The starting design is a 68-residue minibinder that lays two helices against a DUF551 domain-containing protein. All structures and binding outcomes here are computed rather than measured.

Target: MINRIKLEHILEYARQQRHIGQHCKIPPGDMVEIMEIAMRKAGNSPVTPDGWISCSERMPNTKTAVLVAVEFDRKGDWRMKWATYIPGHPDANDGWIIPGASWKPSHWMPLPEPPQEVNRG

Starting design: NSEEDEDEDSESKRLRRRLALLLKKFMDLFRRRRKKKGKKEESKKEYDKLLIELLEQLISIMKKEEKN

The two are predicted to dock like this:
């Protein structure tokens, strides 16, 4: 679990990389935790980020890690976690595997990916 | 009959609102990255900038919570 001290270390790393013109590489697990903390701290905000996809409209590809979200009973109390959609998996809850949570997502979006060779000409 | 601590409460609301806007910018960047090809280097710089801003706001909020 990421605490404030670790966040400060990540911030210092990111500042150093930007200063020397290098791209920051954050482990995906840490990035998910950062996003979860940010969503929790912004929970009283009426902001729903663009780019979220409703689970009732479309589900992600199976075995793909995505960000998931649901609004709890309190207005503006959005929870966000990293998850994988694997229907039929014995540990899945309604098709979702969400580390540390058992709630059902209402929305999802793809995770930011590390640099990959995307060659489109 | 009451002195209200509205300056800190207003500051907290502003910090949370800024955090929500940064989250929106982050998600918009990710959405644009999926659609745009050949612009990966610019997306990396914008991602790094937004990541730093997000971390700064998170830490600021957490420090204020510790003072309460």

The binder's first helix rests on target M31, M35, A38 and M39. Its second runs along target L7, I10, L11 and I34, while binder E56, E65 and E66 form salt bridges with target R15, K41 and R4. Each step mutates the binder and is compared with the reference, the best design so far.

Step 1. Binder F26, in the first helix, touches target M31; Y47 and K49, in the second, touch target H23 and R18. How does F26Y/Y47M/K49R fare against the starting design?

Prediction: It fares better and becomes the reference. Y26 reaches target M35 as well as M31, M47 leaves H23, and R49 stays against R18. Binder E41 and K44 gain hydrogen bonds to target H23 and the C24 backbone. These additions may outweigh a few lost packing contacts.

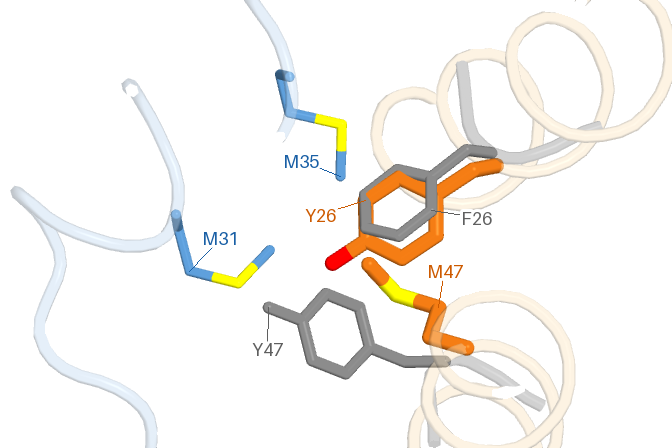
F26Y and Y47M with target M31 and M35, showing old side chains in gray, new ones in orange and target residues in blue. Here and below, any dashes link polar atoms that lie close in one sampled model; a bond that most other predictions lack is treated as absent in the text.

Step 2. Binder L19 touches target A38, K41 and A42, Y26 touches target M31 and M35, and E56 and E65 hold their salt bridges. In what direction, if any, would L19A/Y26F/E56R/E65D move binding?

Prediction: Downward, with a shifted pose. A19 only grazes target A42, and R56 sits against the equally positive target R15, although F26 and D65 keep their partners. Lost packing and charge repulsion are plausible causes.

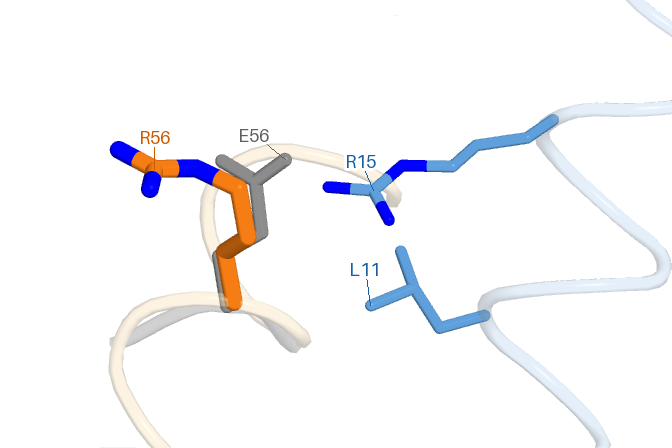
E56R with target L11 and R15.

Step 3. In the first helix, binder L23 touches target A38 and M39, while R34 and K35 have no lasting contact. Does L23I/R34E/K35A outperform the reference?

Prediction: No, performance is on par, so the reference stays. I23 keeps both partners, suggesting that either branched hydrophobic residue fits. E34 merely brushes target E113, and A35 stays free.

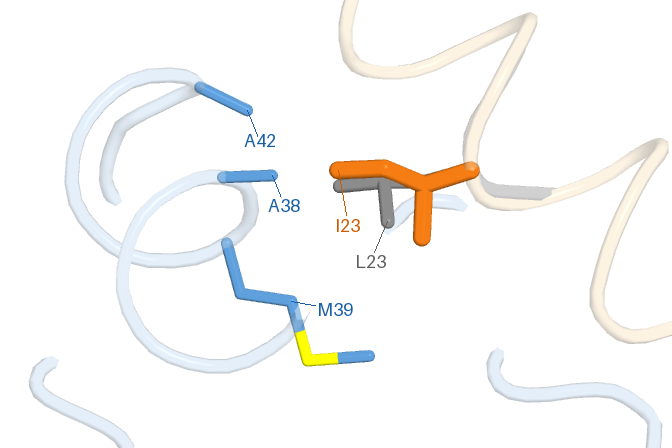
L23I with target A38, M39 and A42.

Step 4. Binder L19 lies against target A38, K41 and A42; E56 pairs with target R15 and touches L11; E65 pairs with target K41. In which direction does L19F/E56D/E65D push binding?

Prediction: Downward. Both aspartates keep their salt bridges but lose the glutamates' packing, and F19 loses target K41. Side-chain reach and shape probably matter alongside charge.

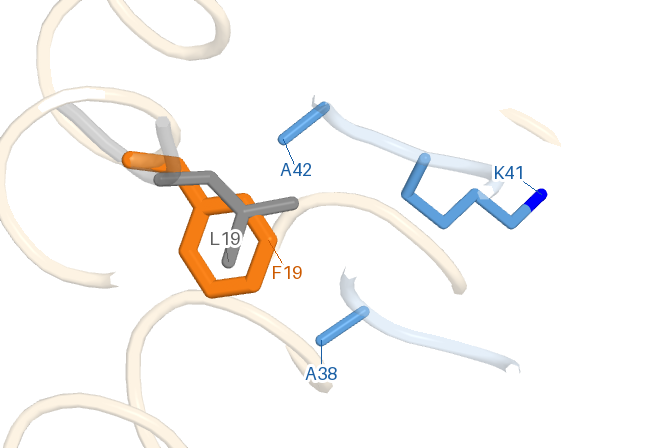
L19F with target A38, K41 and A42.

Step 5. In the second helix, binder I52 touches target L11, A14, R15 and R18, and L58 touches target L7, I37 and K41. What does I52M/L58F mean for target engagement?

Prediction: Much weaker engagement, and the binder cannot be placed reliably. Both replacements are hydrophobic, so the trouble may be shape, perhaps a ring crowding the space that suited leucine.

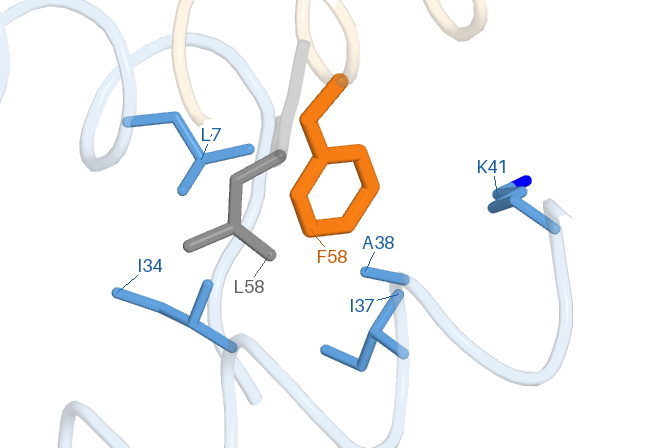
L58F with target L7, I34, I37, A38 and K41.

Step 6. Binder L23 meets target A38 and M39, L58 meets target L7, I37 and K41, and M62 meets target R4 and L7. How does L23Q/L58K/M62I fare?

Prediction: Far worse, with no dependable binding position. Glutamine and lysine bring polar groups to largely hydrophobic sites, where shedding water is likely costly.

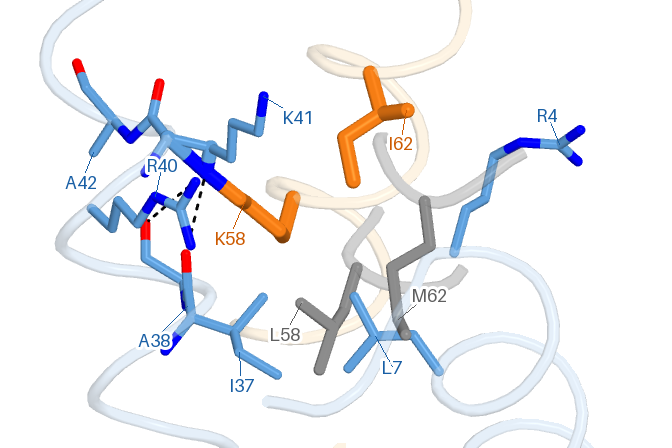
L58K and M62I with target R4, L7, I37, A38 and K41.

Step 7. Binder K13 touches target P46, and K44 touches target H23 and hydrogen-bonds to the C24 backbone. M27 and R33, in the first helix, lack stable contacts. Which way, if any, would K13R/M27F/R33Y/K44R move binding?

Prediction: Upward, making this the reference. F27 settles against target M35, R13 and Y33 are free, and R44 keeps only the H23 contact. An aromatic ring against methionine is a plausible source of the gain, though it is not tested alone.

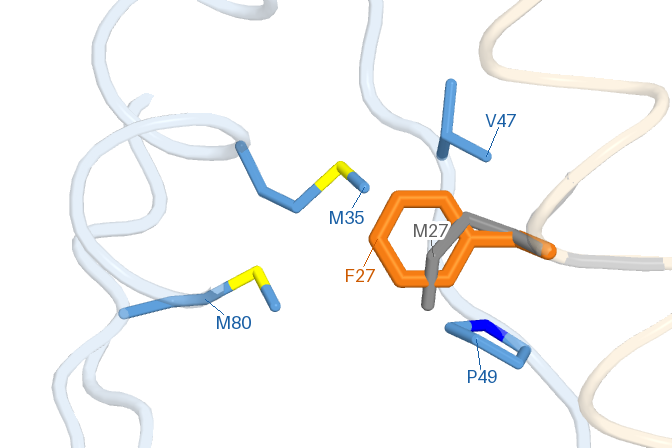
M27F with target M35, V47, P49 and M80.

Step 8. Binder L55 touches target I10, L11 and I34, and E56 pairs with target R15, while R31 and R34 are free. Does R31W/R34M/L55V/E56Q outperform the reference?

Prediction: No, it underperforms. V55 trades target I10 for L7, Q56 reduces the salt bridge to a hydrogen bond, and W31 and M34 find no partner. A smaller core residue and the missing charge may both contribute.

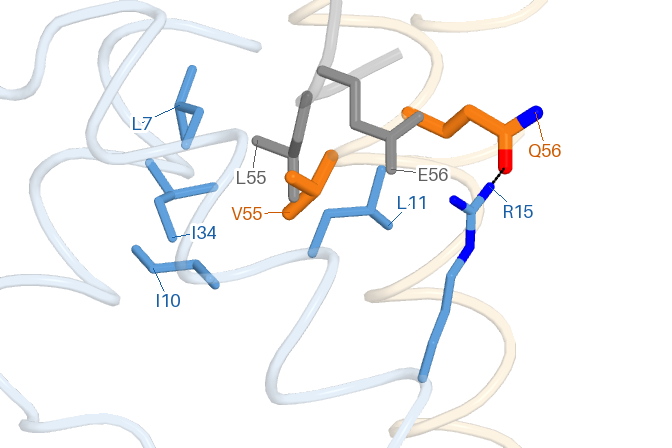
L55V and E56Q with target L7, I10, L11, R15 and I34.

Step 9. Binder L19 covers target A38, K41 and A42, and F27 rests on target M35. In which direction does L19A/F27I push binding?

Prediction: Downward. Neither new residue keeps a lasting contact, suggesting that the first helix needs side chains long enough to reach the target.

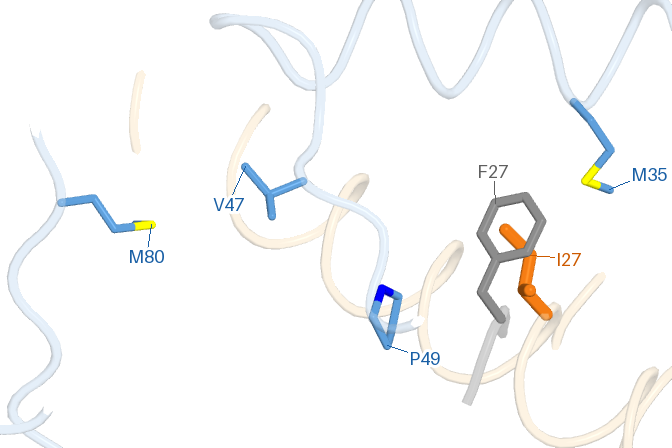
F27I with target M35, V47, P49 and M80.

Step 10. Binder F27 and L54 both touch target M35, while E65 and E66 pair with target K41 and R4. What follows for engagement from F27I/L54I/E65R/E66K?

Prediction: Weaker engagement and a shifted pose. Both isoleucines only skim the target, R65 faces the positive target K41, and K66 loses contact. Giving up two salt bridges probably compounds the looser packing.

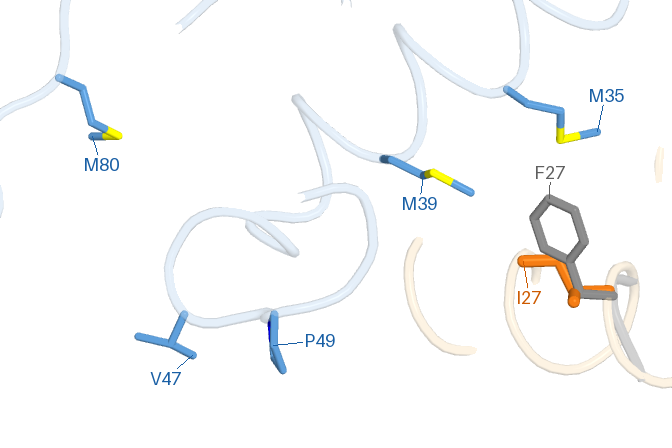
F27I with target M35, M39, V47, P49 and M80.

Step 11. Neither binder D28, in the first helix, nor Q57, in the second, holds a target contact. How does D28R/Q57T fare?

Prediction: It fares better and becomes the reference. Binder R44 gains a hydrogen bond to the target C24 backbone, but neither new residue engages the target, so the contacts offer no direct explanation.

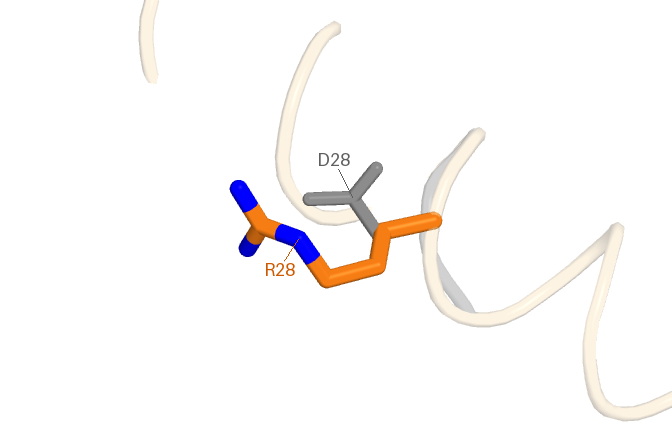
D28R, with no target residue near enough to draw.

Step 12. Along the second helix, binder L54 touches target M35, L55 touches target I10, L11 and I34, and M62 touches target R4 and L7. Which way, if any, would L54V/L55H/M62I move binding?

Prediction: Sharply downward, leaving the binder's placement uncertain. A polar histidine ring likely suits leucine's hydrophobic site poorly, though the other two mutations may contribute.

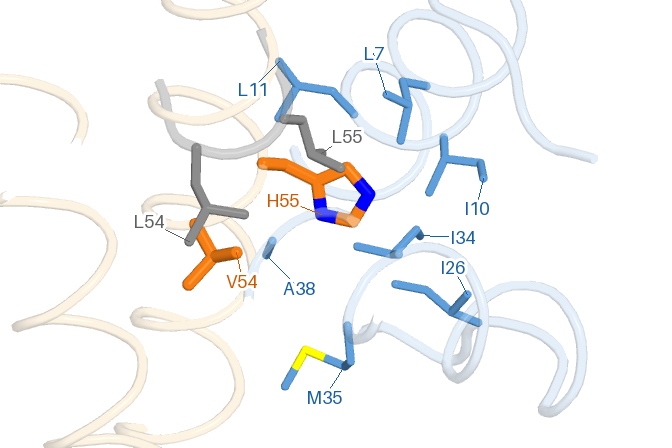
L55H and L54V with target L7, I10, L11, I34 and M35.

Step 13. Binder R13 is free, L23 touches target A38 and M39, and I52 touches target L11, A14, R15 and R18. Does R13Y/L23A/I52D outperform the reference?

Prediction: No, it falls far short, and the pose moves. D52 forms salt bridges with target R15 and R18 but loses A14, while A23 and Y13 hold nothing. The new charge pairs apparently cannot replace the hydrophobic packing.

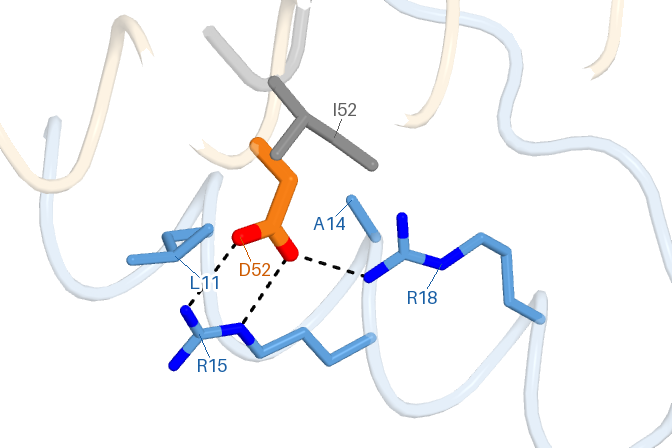
I52D with target L11, A14, R15 and R18.

Step 14. Binder R13 is free, R16 hydrogen-bonds to the target K41 backbone, and Y26 touches target M35. In which direction does R13L/R16K/Y26K push binding?

Prediction: Steeply downward. L13 stays free, K16 loses the hydrogen bond, and K26 still meets target M35, though binder L54 no longer does. Arginine's reach may be important, and lysine probably suits methionine less well than a ring does.

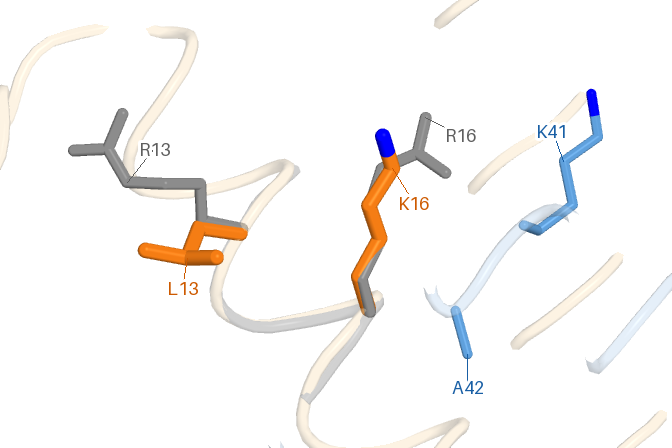
R16K and R13L with target K41 and A42.

Step 15. Binder R16 and E41 hydrogen-bond to the target K41 backbone and H23, respectively. Y26 touches target M35, and M62 touches target R4 and L7. What is the consequence of R16Q/Y26L/E41S/M62L for engagement?

Prediction: Weaker engagement. Both hydrogen bonds disappear, L26 only brushes target M35, and L62 loses target L7. Shorter reach may be the common problem.

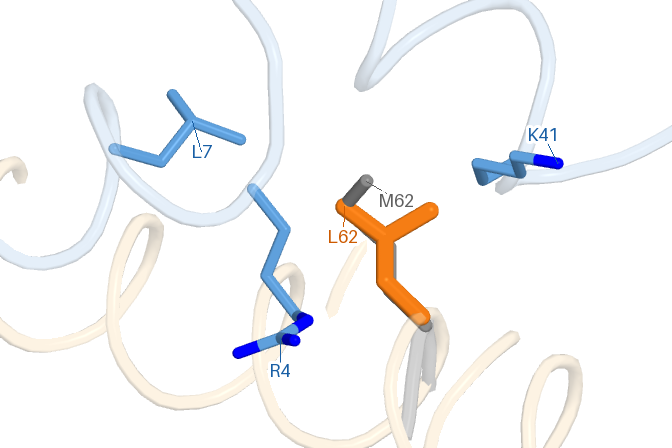
M62L with target R4, L7 and K41.

Step 16. Binder Y26 and L54 touch target M35, I59 touches target R4, L7, E8 and L11, and E66 pairs with target R4. How does Y26M/L54F/I59Y/E66Y fare?

Prediction: Far worse. F54 adds target I34 and A38, but Y59 loses L11, Y66 forfeits the salt bridge, and M26 only grazes target M31. Binder L19 also loses target K41 and A42, hinting that the bulky rings disturb the fit.

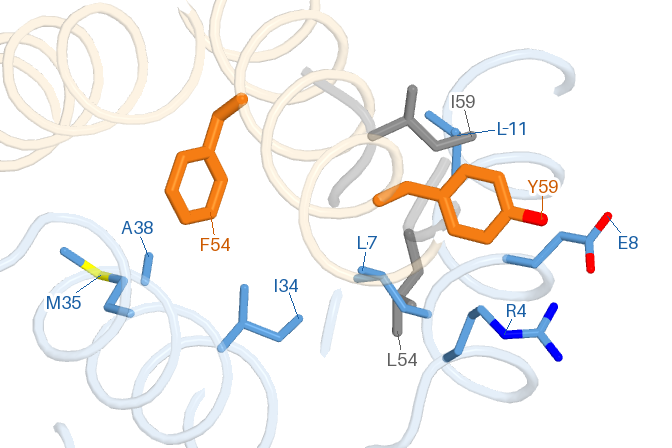
I59Y and L54F with target R4, L7, E8, L11, I34, M35 and A38.

The best design overall comes from step 11 and carries K13R/F26Y/M27F/D28R/R33Y/K44R/Y47M/K49R/Q57T. It is predicted to bind far better than the start, with a confidently modelled interface.

Final design: NSEEDEDEDSESRRLRRRLALLLKKYFRLFRRYRKKKGKKEESRKEMDRLLIELLETLISIMKKEEKN

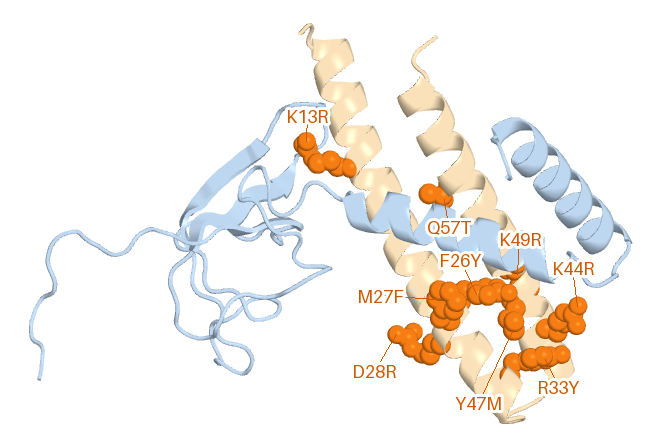
The final complex, with the target in pale blue, the binder in pale orange and side chains changed from the start as orange spheres.

Since mutations always come in groups, lessons about single positions are inferences. The predictions favor a close-fitting aliphatic core of binder L19, I52, L54, L55, L58, I59 and M62, with leucine or isoleucine at 23, and aromatic residues at 26 and 27 against target M35. Around this core they favor glutamates at binder 56, 65 and 66, facing target R15, K41 and R4, plus hydrogen bonds from binder R16 to the target K41 backbone and from E41, R44 and D48 to the target's H23–C24 loop. They disfavor shrinking the core residues, replacing them with polar groups or bulky rings, and shortening, neutralizing or reversing those three glutamates.